# Mutating a minibinder against a family 19 glycoside hydrolase

The starting design was a 64-residue helical minibinder that lay against a family 19 glycoside hydrolase from Burkholderiales, mainly through its second and third helices. Nothing here was measured: all structures and binding outcomes were computed.

Target sequence: MGFALTLDHLLASGVPPTLAKRMVDPLRAACALHAIDTKGRLAAFLGQAIVESSGFVRLDEVLTYSSAQRILDLFPSRVKTLAQAQSLVRKPVAFANCVYAGKNGNGDEASGDGYRFHGRGIFQLTGRAWYERAGRELGRPYLEQPDLLLQPSDACLSAAWYWKVCGCNELADARQLDAITKAINGPAMDQAARRRTEANEMLAILNTTTDTA

Starting binder: MLLRERFAGEFPDERLQRAEIEAVERARAAIRAEDTGGLSVEERIERFDEIFAREFERAIRELR

Backbone model:
């Protein structure tokens, strides 16, 4: 049998207790399903998951922006002028349909796909094509019910699935933490040093606690 | 964890969520810095909640 996460591991890492209790069983089940079942694989996976979700506090993408300048700064490929950005302030549906039009298999702005398939879950699954693929491969109705990805079970299931699709088990076995960050977060590699620290500290926790459930 | 709801409406949601996340991160750092190996599950929970409440209250004061 493979190595399995426990509640005590999450609590020792400082995950908020209410979230640790809510997430430990779904995390364990999803990790077992995708062979995230060694200390090295699990530590690297949790290092990414914790940073991506802010300790599992955030599973739903923030789509409400109060500053036009911030929208312009963050989405320059889709929002070209301050006037355009102002039209999206505090309008999450219009914002998401604008900035995610045509991305990851979405239709155009008028389709509504940008908002319907916005980032959800631990690894922020985004776009119609990814929702469709995850749903098909996991046997879950994500296209019809995109909000399922906000539930603990599907958030964990889709994260472990995406991790496996990106080949991250093999990268973890080779101790390629930055390659994992690039695969999960993309070329930007946001917070790469922090993800390394989280993975290494989680590994230390897994090595110093008993493996009893 | 529901402390953010106590201040709903007083601050923009984005600012309040950022404050909550910062407080979570500070509480996580404090827990990581302490030797909690001898604590029960209940004691770890109580310790986190104590630190988080302090850090979130601090973060809220900084918003005002």
């Amino acid at each position: 049998m493979g190595f399995a996460l426990t509640l005590d591991h999450l609590l020792a890492s400082g995950v908020p207790p209410t979230l640790a209790k809510r997430m430990v069983d779904p995390l364990r089940a999803a990790c077992a399903l995708h062979a995230i079942d060694t200390k090295g694989r699990l530590a690297a996976f949790l290092g990414q998951a914790i940073v991506e979700s802010s300790g599992f506090v955030r599973l739903d993408e923030v789509l409400t922006y109060s500053s036009a300048q911030r929208i312009l700064d963050l989405f320059p490929s889709r929002v070209k002028t301050l006037a355009q950005a102002q039209s999206l302030v505090r309008k999450p549906v219009a914002f998401a349909n604008c900035v995610y039009a045509g991305k990851n298999g979405n239709g155009d702005e008028a389709s509504g796909d940008g908002y319907r398939f916005h980032g959800r879950g631990i690894f922020q699954l985004t776009g119609r094509a990814w929702y469709e693929r995850a749903g098909r491969e996991l046997g879950r109705p994500y296209l019809e019910q995109p909000d399922l990805l906000l539930q603990p079970s599907d958030a964990c299931l889709s994260a472990a699935w995406y991790w496996k699709v990106c080949g991250c088990n093999e990268l973890a076995d080779a101790r390629q933490l930055d390659a994992i960050t690039k695969a999960i977060n993309g070329p930007a590699m946001d917070q790469a040093a922090r993800r390394r620290t989280e993975a290494n500290e989680m590994l230390a926790i897994l090595n110093t606690t008993t493996d009893t459930a | 964890m529901l402390l953010r709801e106590r201040f709903a409406g007083e601050f923009p949601d984005e600012r309040l969520q950022r404050a909550e996340i910062e407080a979570v991160e500070r509480a996580r750092a404090a827990i990581r810095a302490e030797d909690t190996g001898g604590l029960s599950v209940e004691e770890r929970i109580e310790r986190f909640d104590e630190i988080f409440a302090r850090e979130f209250e601090r973060a809220i004061r900084e918003l005002r």

The binder's second helix ran from the target's loop at Ser54 and Val57 to a charged helical face bearing Arg194, Glu198 and Glu201. Its third helix covered the target's Leu11, Pro16 and Pro17. Each variant was built from, and compared with, the best design so far, called the reference. All mutations were in the binder.

## 1. Position 25

The first variant had asparagine in place of Glu25, which formed a salt bridge with the target's Arg194. The predicted verdict was an impaired binder. No reliable pose emerged, but a shorter, neutral side chain probably could not replace the charge pair.

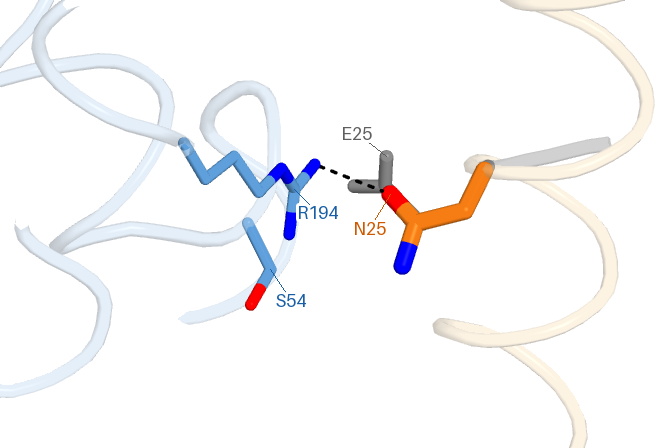
Asparagine (orange) in place of Glu25 (gray), with the target's Ser54 and Arg194 (blue). In every panel, a dashed line is a polar contact in that particular model; only those that persist from model to model count as bonds in the text.

## 2. Positions 1 and 44

Leucine went in place of Met1, which rested on the target's Pro16, and tyrosine in place of Arg44, which paired with its Asp8. Carrying both, the binder was impaired in predicted binding. Its placement was uncertain, and neither mutation could be blamed individually.

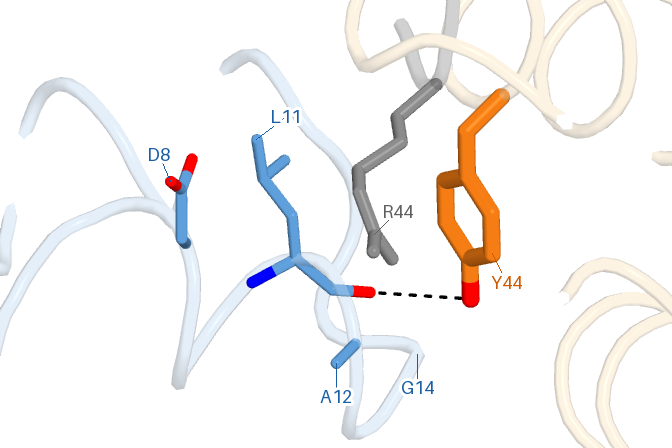
Tyrosine in place of Arg44, with the target's Asp8, Leu11, Ala12 and Gly14.

## 3. Position 32

This variant had glutamate in place of Arg32, which lay against the target's Ser13 and formed a salt bridge with its Glu201. With glutamate, the binder was predicted to grip far worse. The model could not place it with confidence. An acid facing the target's Glu198 and Glu201 would plausibly be repelled.

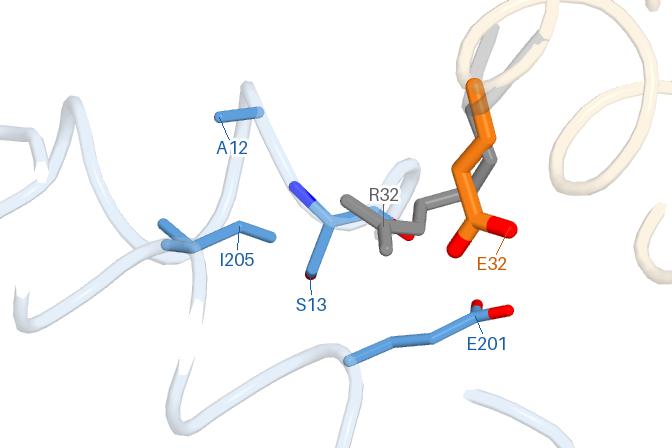
Glutamate in place of Arg32, overlaid on the earlier pose, with the target's Ser13, Glu201 and Ile205.

## 4. Position 21

Arginine went in place of Ile21, which touched the target's Ser54. The variant's predicted affinity decreased, and its pose was unresolved. A long, positive side chain may have been unwelcome near the target's Arg58.

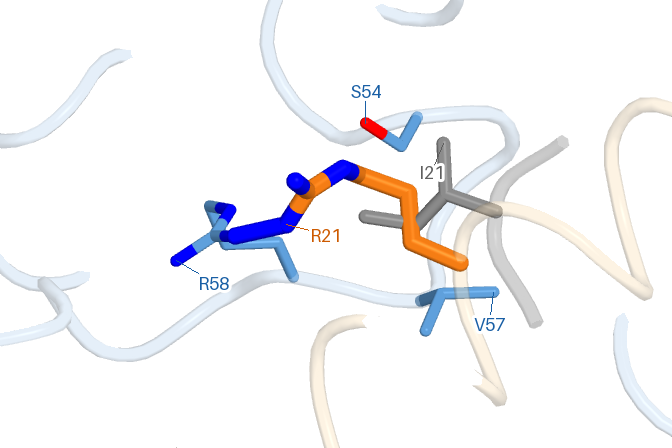
Arginine in place of Ile21, with the target's Ser54, Val57 and Arg58.

## 5. Positions 18 and 49

Glutamine went in place of Arg18, which sat near the target's like-charged Arg70, and methionine in place of Asp49, which grazed its Pro17. The computed verdict was a roughly equivalent binder, so the reference stayed.

The pose shifted, with Gln18 hydrogen-bonding to the target's Arg58 and Met49 resting on its Pro17. Other contacts came and went, and Arg44 lost its salt bridge. Gains and losses apparently cancelled.

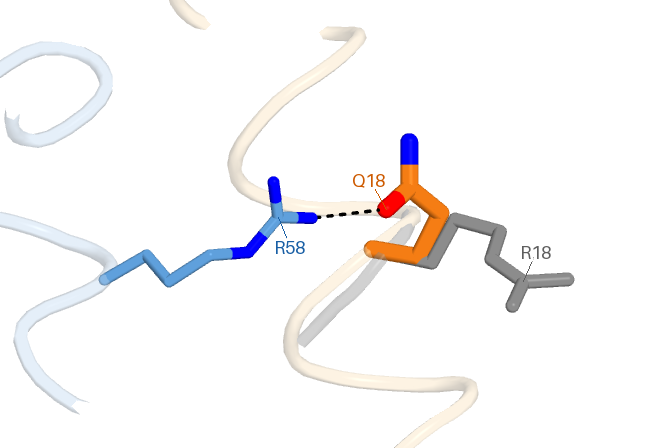
Glutamine in place of Arg18, with the old binder overlaid on the new pose, beside the target's Arg58.

## 6. Positions 17 and 44

Leucine went in place of Gln17, which brushed the target's Arg58 and Val62, and glutamate in place of Arg44, the partner of its Asp8. Relative to the reference, modelled binding was impaired, and no dependable pose was found. Repulsion between Glu44 and the target's Asp8 may have contributed, but the mutations were not separated.

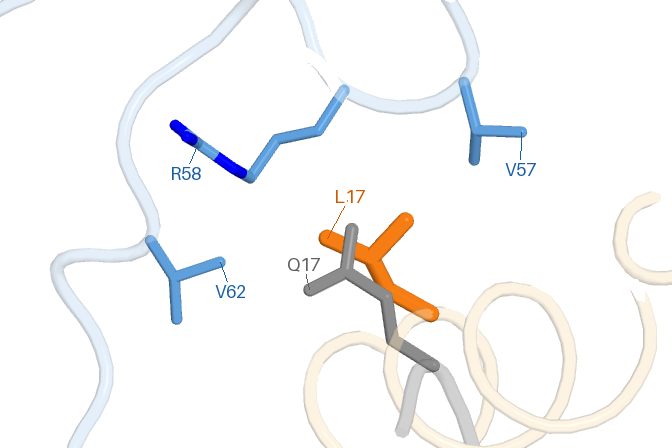
Leucine in place of Gln17, with the target's Val57, Arg58 and Val62.

## 7. Positions 28 and 45

This variant had phenylalanine in place of Arg28 and alanine in place of Ile45. Arg28 touched the target's Gly14, hydrogen-bonded to its Ser13 backbone and paired with its Glu198, while lying near its positive Arg194. Ile45 covered the target's Leu11 and Pro17.

The binder was predicted to grip far worse and had no settled position. The rigid ring may have crowded the target, alanine may have left a gap, or both.

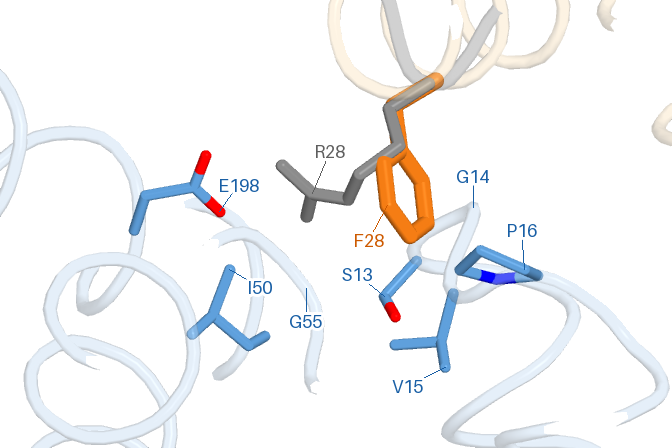
Phenylalanine in place of Arg28, overlaid on the earlier pose, with the target's Ser13, Gly14 and Glu198.

## 8. Positions 45 and 48

Leucine went in place of Ile45, which touched the target's Leu11 and Pro17, and histidine in place of Phe48, which lay on its Pro16 and Pro17. Predicted affinity increased, and this variant became the reference.

Leu45 met the target's Leu11 and Lys21, while His48 stayed on Pro17 and hydrogen-bonded to the Leu11 backbone. The binder's Arg28 and Phe52 also gained contacts. Histidine offers a ring that can bond to exposed backbone, which may have helped, though it was not tested alone.

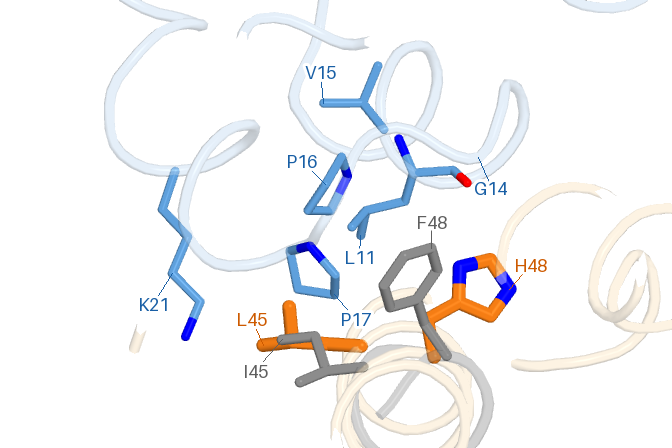
Leucine in place of Ile45 and histidine in place of Phe48, with the target's Leu11, Pro16, Pro17 and Lys21.

## 9. Positions 28 and 52

Aspartate went in place of Arg28, now bonded to the backbone of the target's Ser13 and Gly14, and glutamate in place of Phe52, which covered its Val15, Pro16 and Pro17. The predicted verdict was a severely impaired binder, without a trustworthy pose. Burying acids against this largely nonpolar loop was probably costly.

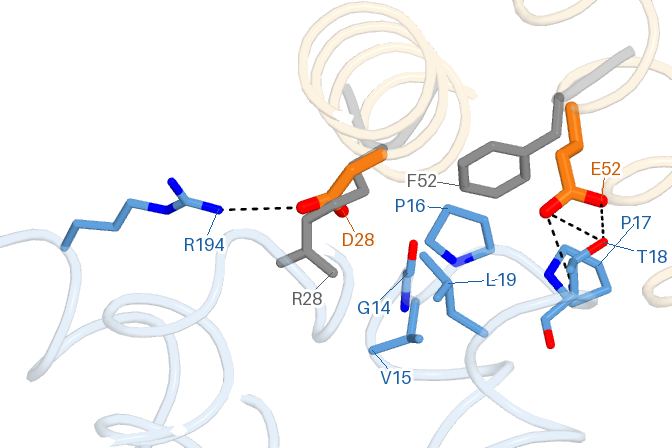
Aspartate in place of Arg28 and glutamate in place of Phe52, with the target's Gly14 to Leu19 and Arg194.

## 10. Position 28

Next came leucine in place of Arg28, which held two backbone hydrogen bonds and a salt bridge to the target's Glu198 but sat near its Arg194. Carrying leucine, the binder was greatly improved in predicted binding and became the reference.

Leu28 simply nestled against the target's Gly14. The binder's Gln17, Ile21 and Glu25 gained packing on the target's Val62, Val57 and Ser54, respectively, while a few third-helix contacts, including Arg44's salt bridge, disappeared. A medium-sized aliphatic side chain probably fitted well and relieved the repulsion from Arg194, outweighing the lost polar bonds.

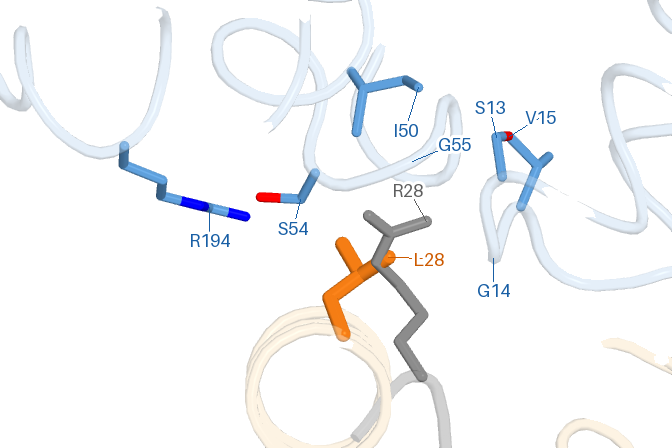
Leucine in place of Arg28, with the target's Ser13, Gly14, Ile50 and Arg194.

## 11. Positions 21 and 24

Phenylalanine went in place of Ile21, now against the target's Val57 and Arg58, and leucine in place of Val24, which touched its Pro16 and Val57. With these, the modelled grip was far worse and the pose indeterminate. Two larger side chains may have overfilled a snug surface.

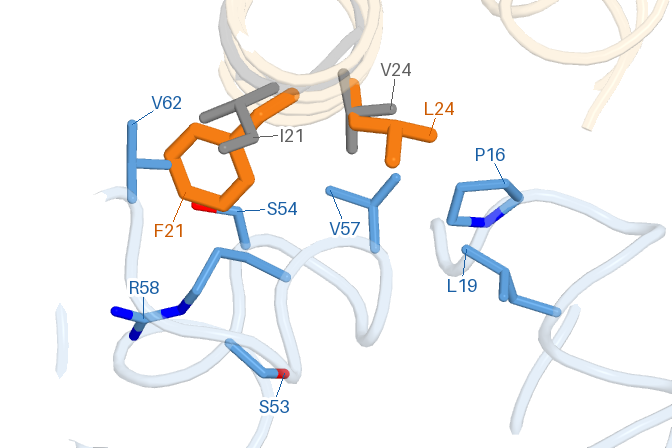
Phenylalanine in place of Ile21 and leucine in place of Val24, overlaid on the earlier pose, with the target's Pro16, Val57 and Arg58.

## 12. Positions 2 and 48

Serine went in place of Leu2, which lay on the target's Thr18 and Leu19, and valine in place of His48, which touched its Ala12 and bonded to its Leu11 backbone. Predicted affinity fell sharply, and no clear arrangement emerged. Serine offers little nonpolar surface and valine's side chain cannot hydrogen-bond, so either could have been responsible.

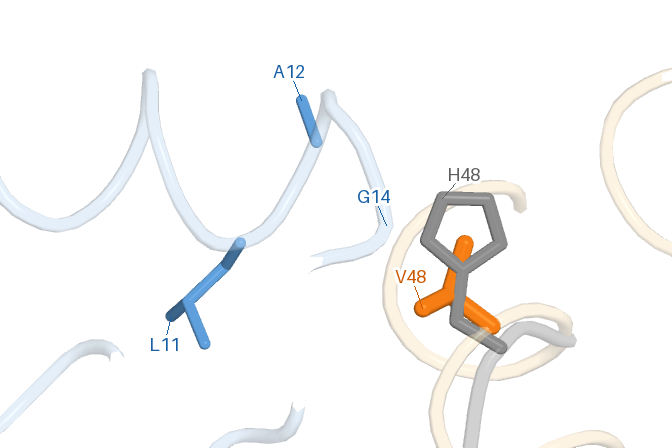
Valine in place of His48, overlaid on the earlier pose, with the target's Leu11, Ala12 and Gly14.

## 13. Position 44

This variant had methionine in place of Arg44, which no longer made any lasting contact with the target. The computed verdict was a severely impaired binder, uncertainly placed. The contacts did not explain this result.

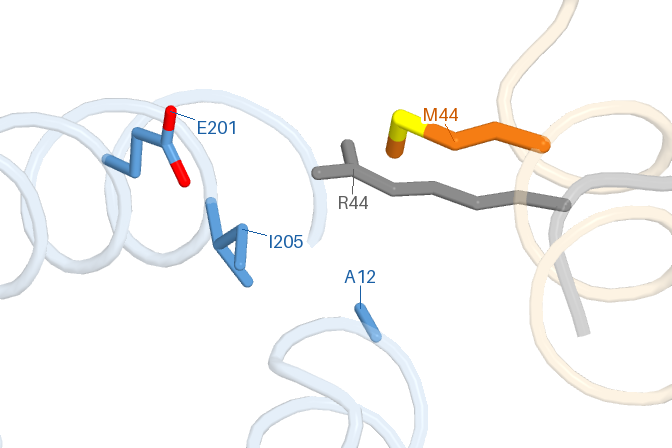
Methionine in place of Arg44, with the target's Ala12, Glu201 and Ile205.

## 14. Positions 45 and 49

Isoleucine went in place of Leu45, which touched the target's Leu11 and Ala12, and arginine in place of Asp49, which skimmed its Pro17. Carrying both, the binder was improved in predicted binding and became the reference.

The restored Ile45 kept both contacts and added the target's Asp8, whereas Arg49 made no persistent contact. His48 reached the target's Gly14, and Ile21 left its Val57. Closer third-helix packing may have helped, but so might the change in charge.

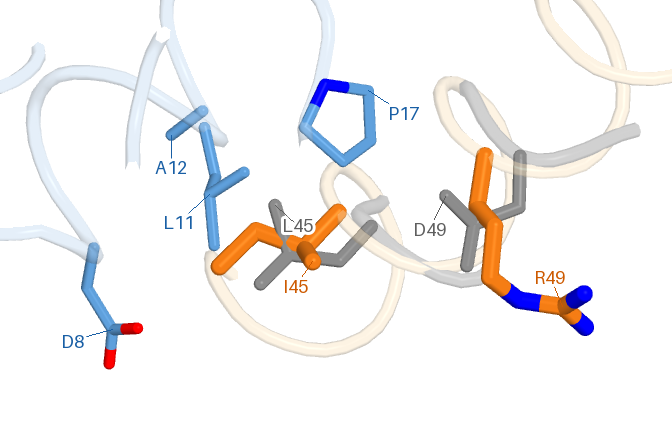
Isoleucine in place of Leu45 and arginine in place of Asp49, with the target's Asp8, Leu11, Ala12 and Pro17.

## 15. Positions 32 and 52

Glutamate went in place of both Arg32, which engaged the target's Ser13, Glu198 and Glu201, and Phe52, which covered its Gly14 through Pro17. The binder was predicted to grip far worse and could not be placed reliably. Glu32 had already been very damaging alone, so the cost of Glu52 remained unknown.

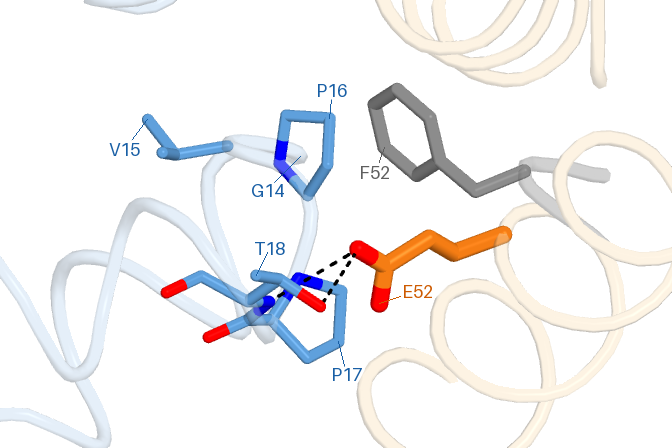
Glutamate in place of Phe52, with the target's Gly14 to Thr18.

## 16. Position 17

Arginine went in place of Gln17, which touched the target's Val62 and bonded to its Asp60 backbone. Predicted affinity was roughly maintained, and the reference stayed.

Arg17 formed a salt bridge with the target's Asp60 and bonded to the backbone there and at Glu61, while the binder's Arg4 lost its bond to the target's Val57. New polar contacts may have paid little because they competed with water.

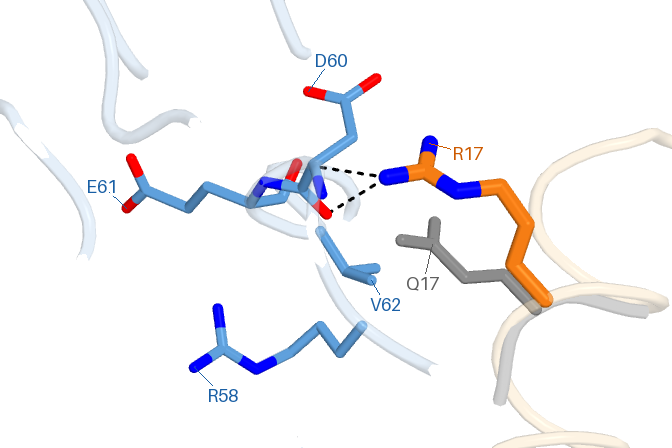
Arginine in place of Gln17, with the target's Arg58, Asp60, Glu61 and Val62.

## 17. Positions 20 and 32

Aspartate went in place of Glu20, which leaned on the target's Val57, and tyrosine in place of Arg32, which engaged its Ser13, Glu198 and Glu201. The predicted verdict was a roughly equivalent binder, leaving the reference in place.

Asp20 scarcely reached the target's Val57, while Tyr32 lay against its Arg194 and Glu198. Among other exchanges, the binder's Glu25 gained a salt bridge with the target's Arg58. Ring packing may have compensated for Arg32's lost bonds, suggesting that a positive charge there was dispensable.

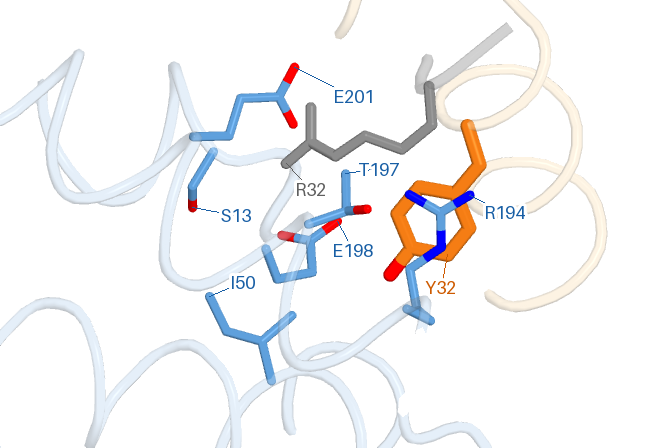
Tyrosine in place of Arg32, with the target's Ser13, Arg194, Glu198 and Glu201.

## What this target wants from a binder

The best design was variant 14, with leucine in place of Arg28, histidine in place of Phe48 and arginine in place of Asp49. Its interface was confidently modelled, and it was predicted to bind far better than the start.

Final binder: MLLRERFAGEFPDERLQRAEIEAVERALAAIRAEDTGGLSVEERIERHREIFAREFERAIRELR

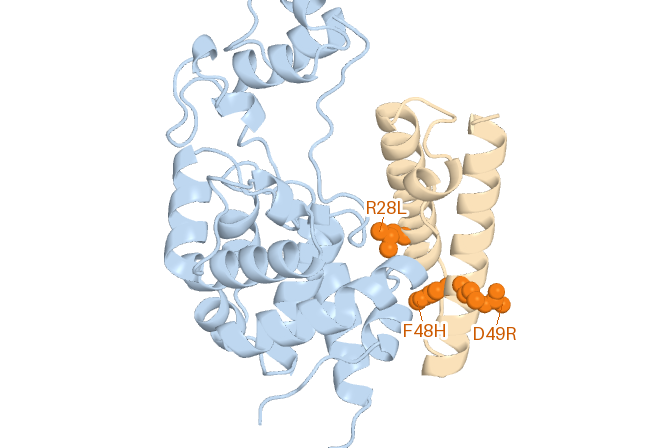
The final complex, with the target pale blue, the binder pale orange and side chains differing from the start as orange spheres.

The predictions favored close nonpolar packing around the target's Leu11 to Pro17. Leucine at binder position 28 gave the largest gain. The best design also placed isoleucine at 45, a hydrogen-bonding histidine at 48 and phenylalanine at 52 on that stretch, with Leu2 on the target's Thr18 and Leu19. Against the target's loop around Val57, the predictions favored keeping the compact Ile21 and Val24.

Among polar positions, they favored glutamate at 25, facing the target's Arg194, and arginine at 32, although tyrosine was tolerated there alongside Asp20. Position 17 accepted glutamine or arginine. Arg44 appeared worth keeping for reasons the contacts did not reveal.

The predictions disfavored an acid at 32, arginine at 21 and extra bulk at 21 and 24 together. Acids at 28 and 52 also fared poorly, though only tested in pairs of mutations. Additional salt bridges and hydrogen bonds did not reliably improve predicted binding.